Antibody variants against ribosomal protein uL22

The starting design was an antibody Fv modelled against a largely helical patch on large ribosomal subunit protein uL22 from an Omnitrophica bacterium. All structures and outcomes here came from computing and scoring complexes, with nothing measured.

Target: MVSRSIARYIRVSTRKTGNVLDLVRGLPVVKAESVLDTINKRPAIYIKRALRSAVDSAEKKSKLTPADLYISMVKADKGPSLKRYRAASMGRATMIKHRTTHITLELDKIKRPEVKTIKEEARNKAKVKPQKVKIRKTSSKKEGA

Starting design: VH: QVQLQESGPGLVKPSETLSLTCTVSGFSLENSMLHWVRQAPGKGLEWLGVIIPKIVTEYNTPFTSRLTISVDTSKNQFSLKLSSVTAADTAVYYCAREEKSGSLHWGQGTLVTVSS VL: EIVLTQSPDFQSVTPKEKVTITCRASQSVHNLLHWYQQKPDQSPKLLIKHASTLQSGIPSRFSGSGSGTDFTLTINSLEAEDAATYYCQQSAYISTTFGQGTKLEIK

Numbering is sequential along each chain, and binder residues are marked VH or VL. VH Met33, Ile52, Ile55 and Val56 covered a mostly nonpolar surface formed by target Leu23, Val35, Thr38 and Ile39. Target Lys31 lay against VH Met33, formed a salt bridge with VH Glu98 and hydrogen-bonded to the backbones of VL Ser91 and Tyr93. VH Lys100 reached the target backbone at Arg25, while VL His30 and Leu32 flanked target Val30.

The first candidate carried VH Val56Ile, in CDR-H2, where valine rested against target Thr38. The mutation was predicted to be neutral, so the starting design stayed. In a shifted pose, isoleucine reached target Ile39 as well as Thr38, but the added contact brought no evident advantage.

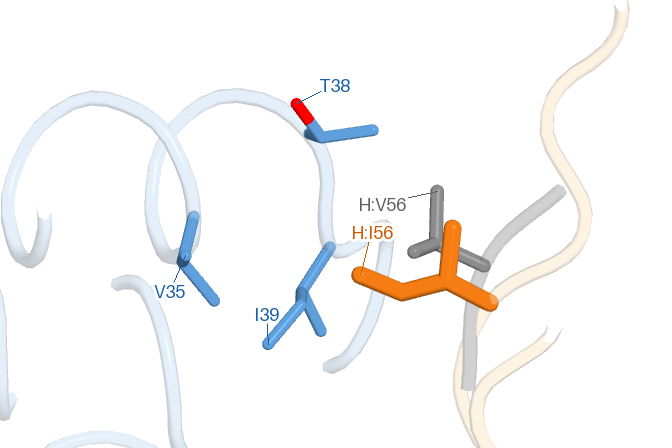
VH Val56Ile, with the old side chain in gray, the new one in orange, and target Val35, Thr38 and Ile39 in blue. Here and below, any dashes link polar atoms that lie close in one sampled model; the discussion ignores those that don't recur across predictions.

The next candidate combined VL Leu32Tyr and VL Tyr93Phe. The leucine, in CDR-L1, touched target Pro28 and Val30, and the tyrosine, in CDR-L3, offered its backbone to target Lys31. The pair scored below the starting design and was dropped. No reliable pose emerged, so the contacts could not explain the loss or assign it to either mutation.

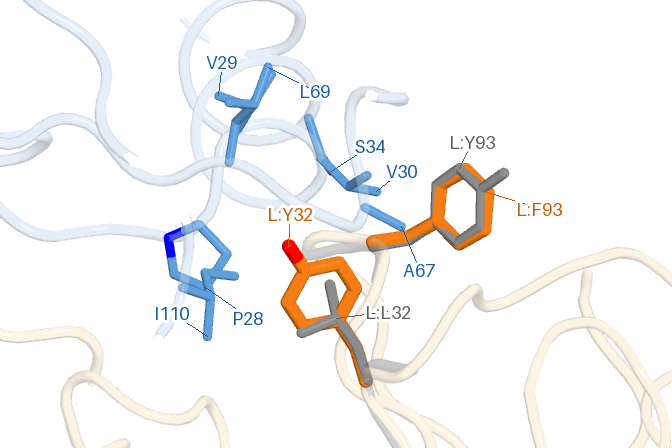
VL Leu32Tyr and Tyr93Phe laid onto the earlier pose, with target residues including Pro28, Val30 and Ser34.

VH Lys54Asp reversed the charge of a CDR-H2 residue that had no consistent target contact. This was predicted to be beneficial, and the candidate became the best design so far. The pose shifted, and the aspartate just grazed target Lys41. A negative charge may suit the neighborhood of that lysine better than a positive one, although so faint a contact was thin evidence.

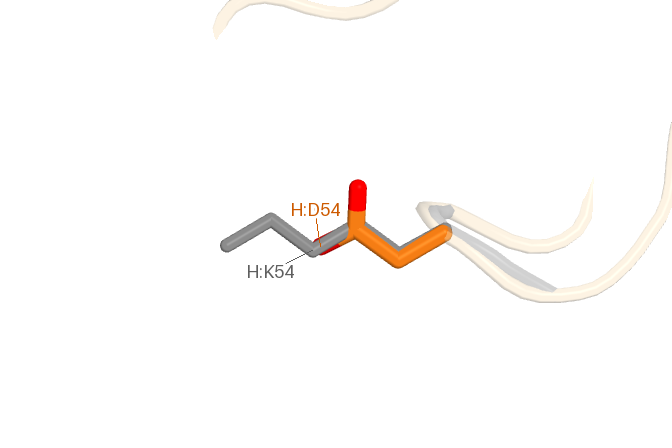
VH Lys54Asp, with the old binder laid onto the new pose.

With VH Asp54 in place, VH Val56Leu lengthened the side chain lying on target Thr38. It scored about level with the best design so far and was not kept. Leucine touched the same threonine and found no further partner, which may be why its extra carbon made little difference.

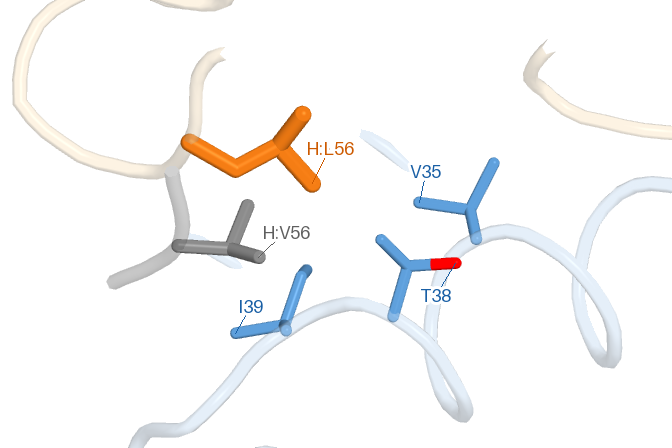
VH Val56Leu beside target Val35, Thr38 and Ile39.

VL Leu32Phe put an aromatic ring where leucine now leaned on target Pro28. The prediction was deleterious, and leucine stayed. Phenylalanine still met the proline, so the loss did not come from giving up that partner. A flat, rigid ring may have fitted the space less well than a branched aliphatic chain.

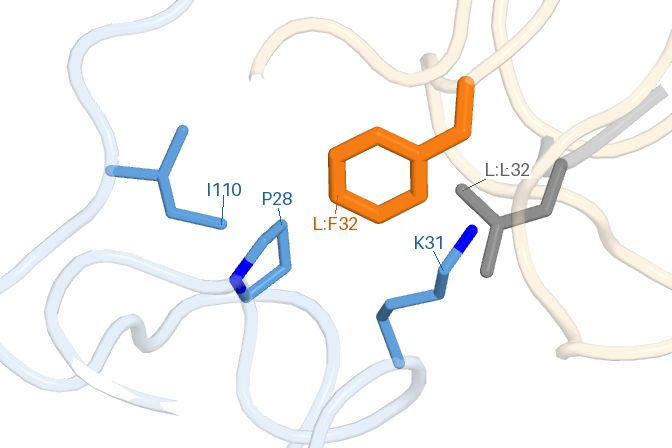
VL Leu32Phe with target Pro28, Lys31 and Ile110.

Nearby in CDR-L1, VL His30Leu replaced a histidine that sat against target Val30 and Ala67. This candidate scored below the best design so far. Leucine kept both neighbors, but the pose moved, and target Lys31 lost its packing with VH Met33 and its hydrogen bond to the VL Tyr93 backbone. The cost seemed to arise away from the mutation, in how the antibody was seated.

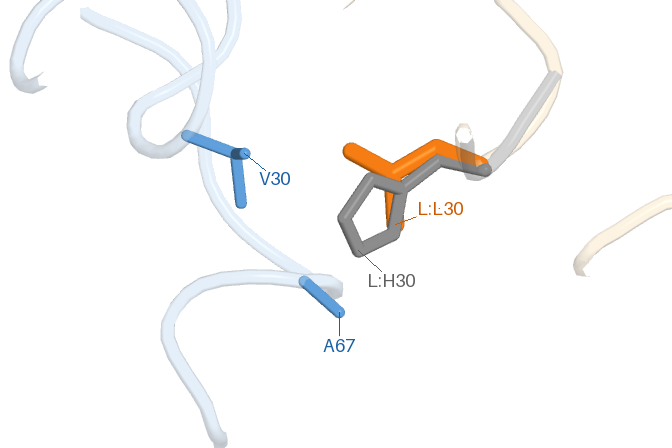
VL His30Leu near target Val30 and Ala67, with the old binder overlaid on the new pose.

Another candidate paired VH Lys100Ser with VL Tyr93Gly. The CDR-H3 lysine hydrogen-bonded to the backbone of target Arg25 and lay along Leu27, while the tyrosine's backbone bonded to target Lys31. Together they were predicted to be strongly deleterious, and neither was kept. Glycine preserved the backbone bond, but serine lost the Arg25 bond and only brushed Leu27. Its short reach was a plausible cause, though a loop loosened by glycine could also have contributed.

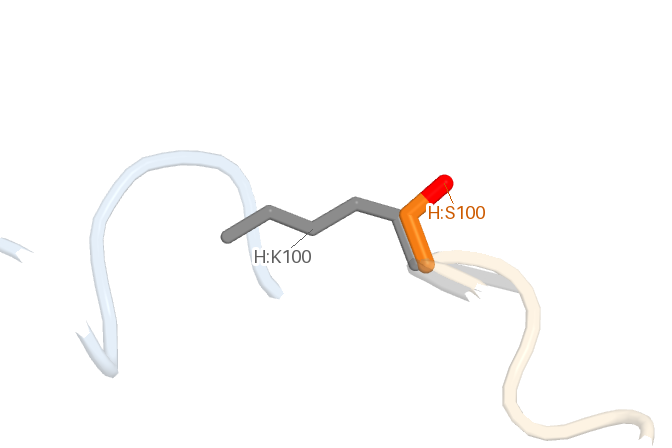
VH Lys100Ser, with the previous binder superimposed on the new pose.

In CDR-L2, VL Ser52His enlarged a residue that made only glancing contact with target Glu114. The result was predicted to be neutral, and serine remained. Histidine made an equally faint contact with target Val115, suggesting that this position was too peripheral for the swap to matter.

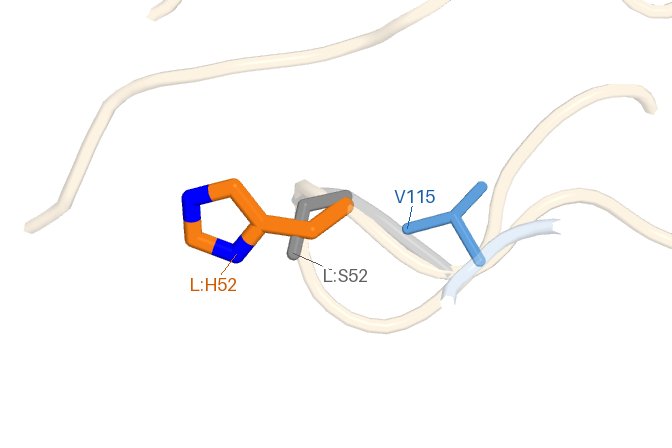
VL Ser52His and target Val115, with the old binder placed on the new pose.

VL Leu32Trp exchanged the leucine on target Pro28 for the largest aromatic side chain. It scored far below the best design so far. The complex could not be modelled with confidence, leaving no new contacts to interpret. Crowding was a reasonable guess, since the candidates with phenylalanine or tyrosine here had also lost ground.

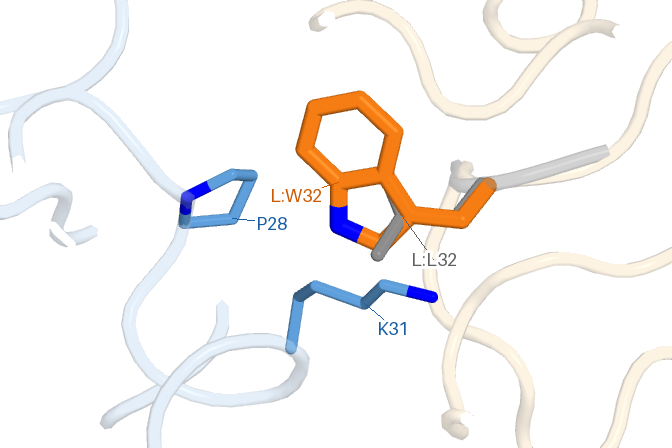
VL Leu32Trp laid onto the earlier pose, beside target Pro28 and Lys31.

VH Glu58Leu and VL Ile94Leu came together. The CDR-H2 glutamate had no stable partner on the target, whereas the CDR-L3 isoleucine touched target Thr38 and made a backbone hydrogen bond to Ser34. The candidate scored above the best design so far, and both mutations were carried forward. In a shifted pose, both leucines met target Thr38, and VL Leu94 gained Val35 while giving up the Ser34 bond. Fuller nonpolar coverage of this helix probably helped, but the comparison could not divide the credit.

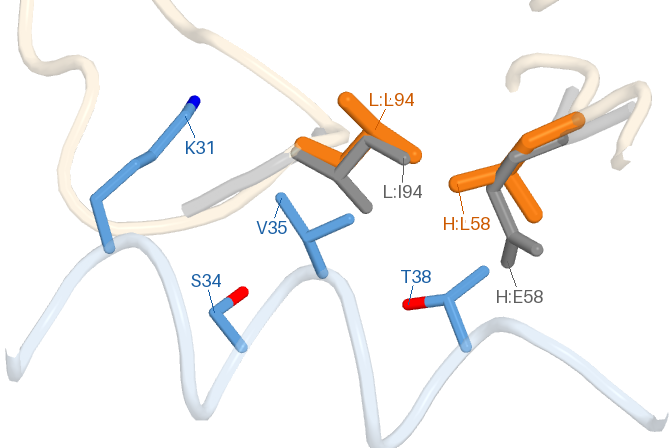
VL Ile94Leu and VH Glu58Leu with target Lys31, Ser34, Val35 and Thr38.

VH Lys100Trp replaced a lysine that by now hydrogen-bonded to the target backbone at Asp22, Leu23 and Arg25, besides touching Leu27. The mutation was predicted to be strongly deleterious. The pose shifted, and tryptophan lay against target Gly26 and Leu27, with a bond to the Gly26 backbone in place of the earlier ones. Lysine's flexible, charged tip can donate to several carbonyls at once, a role the indole ring presumably could not fill.

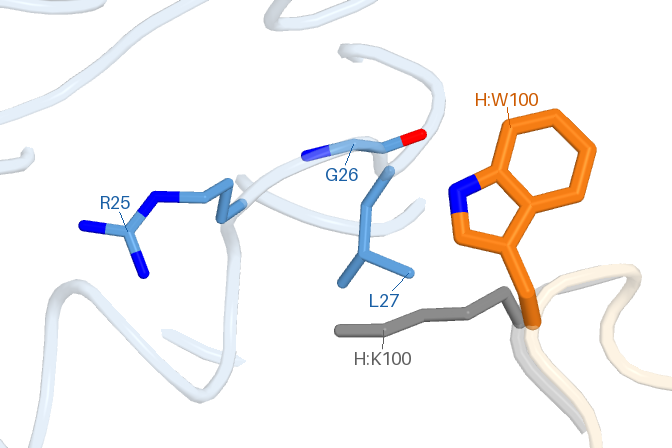
VH Lys100Trp with target Arg25, Gly26 and Leu27, the old binder overlaid on the new pose.

The following candidate joined VH Met33Tyr to VL His30Phe. The CDR-H1 methionine contacted target Leu23 and Lys31, and the histidine contacted target Val30. This combination scored below the best design so far. Tyrosine bonded to the backbone of target Leu23 and touched Val35, while phenylalanine met Val30 and Ala67. As the pose moved, VH Asn31 gained contact with target Leu23, but VH Lys100 lost its bond there and VL Leu32 left target Val30 and Lys31. Those losses may have outweighed the gains.

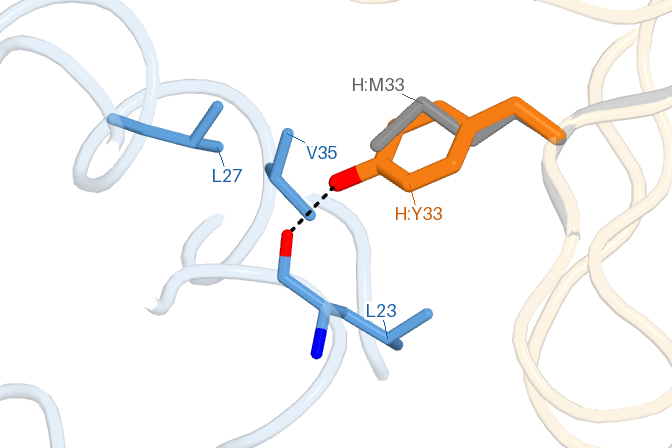
VH Met33Tyr with target Leu23, Leu27 and Val35, the old binder laid onto the new pose.

VL His30Phe was then tried alone, again replacing the histidine on target Val30. It was predicted to be deleterious, so histidine stayed. Phenylalanine held on to Val30, but the pose shifted and VL Leu32 lost contact with target Lys31. As with leucine at this position, a purely nonpolar replacement appeared to preserve the local contact while unsettling others.

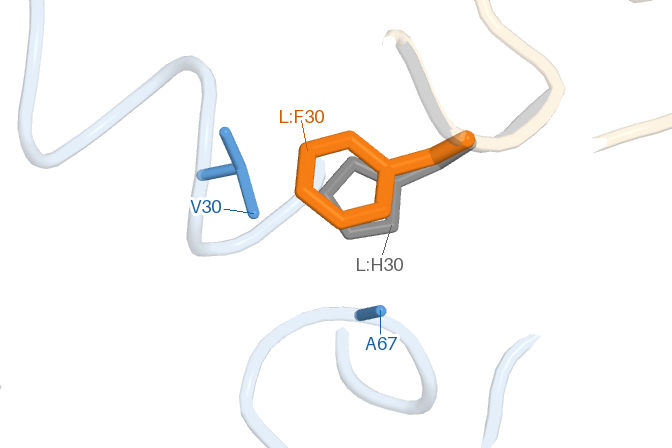
VL His30Phe beside target Val30 and Ala67, with the previous binder superimposed on the new pose.

VH Asn31Asp and VH Ile52Thr altered residues that rested on target Asp22 and Leu23, respectively. The pair scored far below the best design so far and gave no trustworthy pose. The new aspartate might have repelled target Asp22, and the smaller, polar threonine might have covered Leu23 poorly, but neither explanation was tested separately.

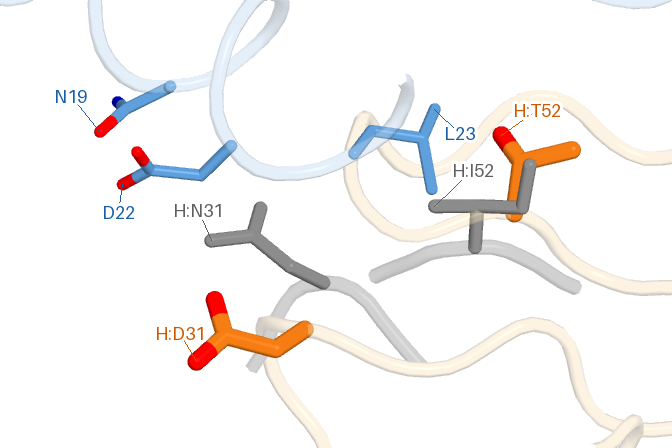
VH Asn31Asp and Ile52Thr laid onto the earlier pose, with target Asn19, Asp22 and Leu23.

VH Glu98Gln put an amide of similar size in place of the CDR-H3 carboxylate paired with target Lys31. The predicted effect was strongly deleterious, and glutamate was retained. Glutamine found no lasting target contact, and the antibody adopted a different pose. Because the shape had changed so little, the lost charge and its salt bridge were the likely cause.

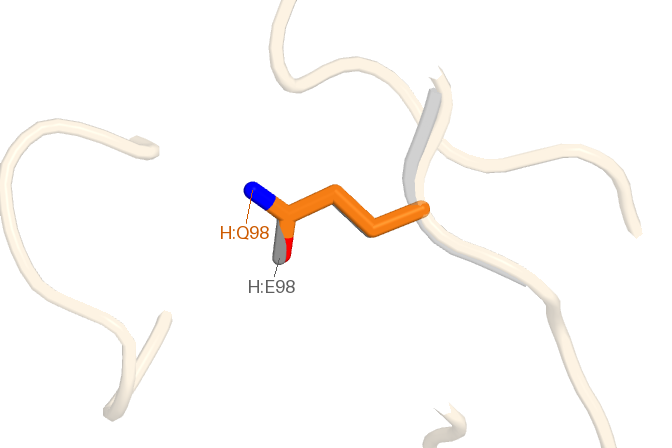
VH Glu98Gln, with the old binder placed on the new pose.

VH Val56Leu was tried on the current background, where valine only skimmed target Thr38. It was predicted to be beneficial and joined the best design so far. Leucine settled against target Thr38 and Ile39. Elsewhere, VH Lys100 left target Leu27, VL Leu32 left Pro28, and VL Tyr93 lost its bond to Lys31. The same mutation had been neutral before VH Leu58 and VL Leu94 arrived, so the shift that accompanied them may have opened a gap for a longer side chain.

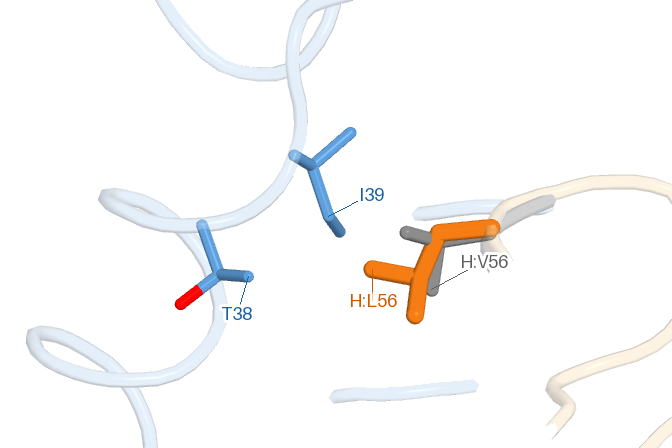
VH Val56Leu with target Thr38 and Ile39, the old binder overlaid on the new pose.

VL Leu94Ile restored the starting residue where leucine touched target Val35 and Thr38. This candidate scored below the best design so far. In a different pose, isoleucine kept Thr38 and recovered the backbone bond to Ser34, but lost Val35. This isolated a preference for leucine in this background, perhaps because branching farther from the backbone suited the helix surface.

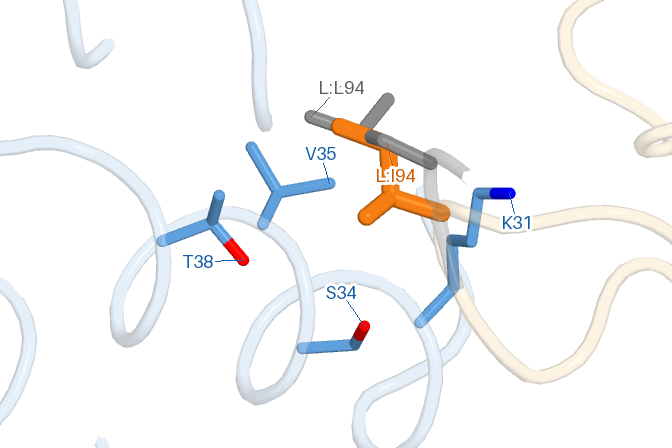
VL Leu94Ile with target Lys31, Ser34, Val35 and Thr38.

The best design overall carried VH Lys54Asp, VH Val56Leu, VH Glu58Leu and VL Ile94Leu. It scored far above the starting design, and its interface was predicted with confidence.

Final design: VH: QVQLQESGPGLVKPSETLSLTCTVSGFSLENSMLHWVRQAPGKGLEWLGVIIPDILTLYNTPFTSRLTISVDTSKNQFSLKLSSVTAADTAVYYCAREEKSGSLHWGQGTLVTVSS VL: EIVLTQSPDFQSVTPKEKVTITCRASQSVHNLLHWYQQKPDQSPKLLIKHASTLQSGIPSRFSGSGSGTDFTLTINSLEAEDAATYYCQQSAYLSTTFGQGTKLEIK

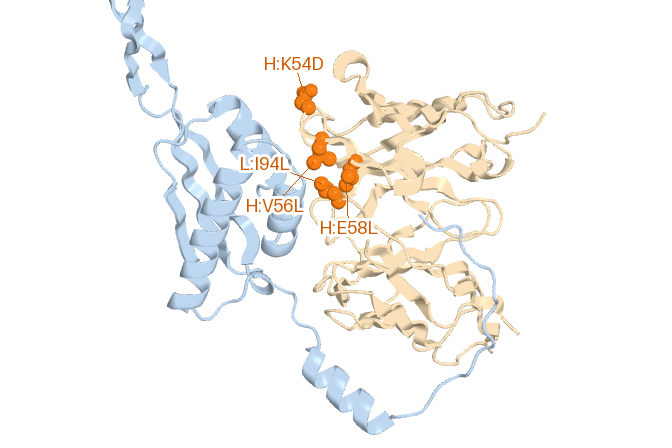
The final complex, with the target in pale blue, the binder in pale orange and the side chains that differ from the start as orange spheres.

Against this target, the predictions favored two charged anchors in CDR-H3: glutamate at VH 98 to pair with target Lys31, and lysine at VH 100 to reach the backbone of target Leu23 and Arg25. The backbones of VL Ser91 and Ala92 added hydrogen bonds to target Lys31 and Ser34. Around these polar contacts sat aliphatic side chains, with VH Met33, Ile52 and Ile55 on target Leu23, and leucines preferred at VH 56 and VL 94 across Val35, Thr38 and Ile39. Aspartate was favored over lysine at VH 54, while the separate value of VH Leu58 remained unknown.

Near target Val30, the predictions favored keeping VL His30 and Leu32. They argued against leucine or phenylalanine at VL 30, aromatic rings at VL 32, removing the charge of either anchor, and combining an acid at VH 31 with threonine at VH 52.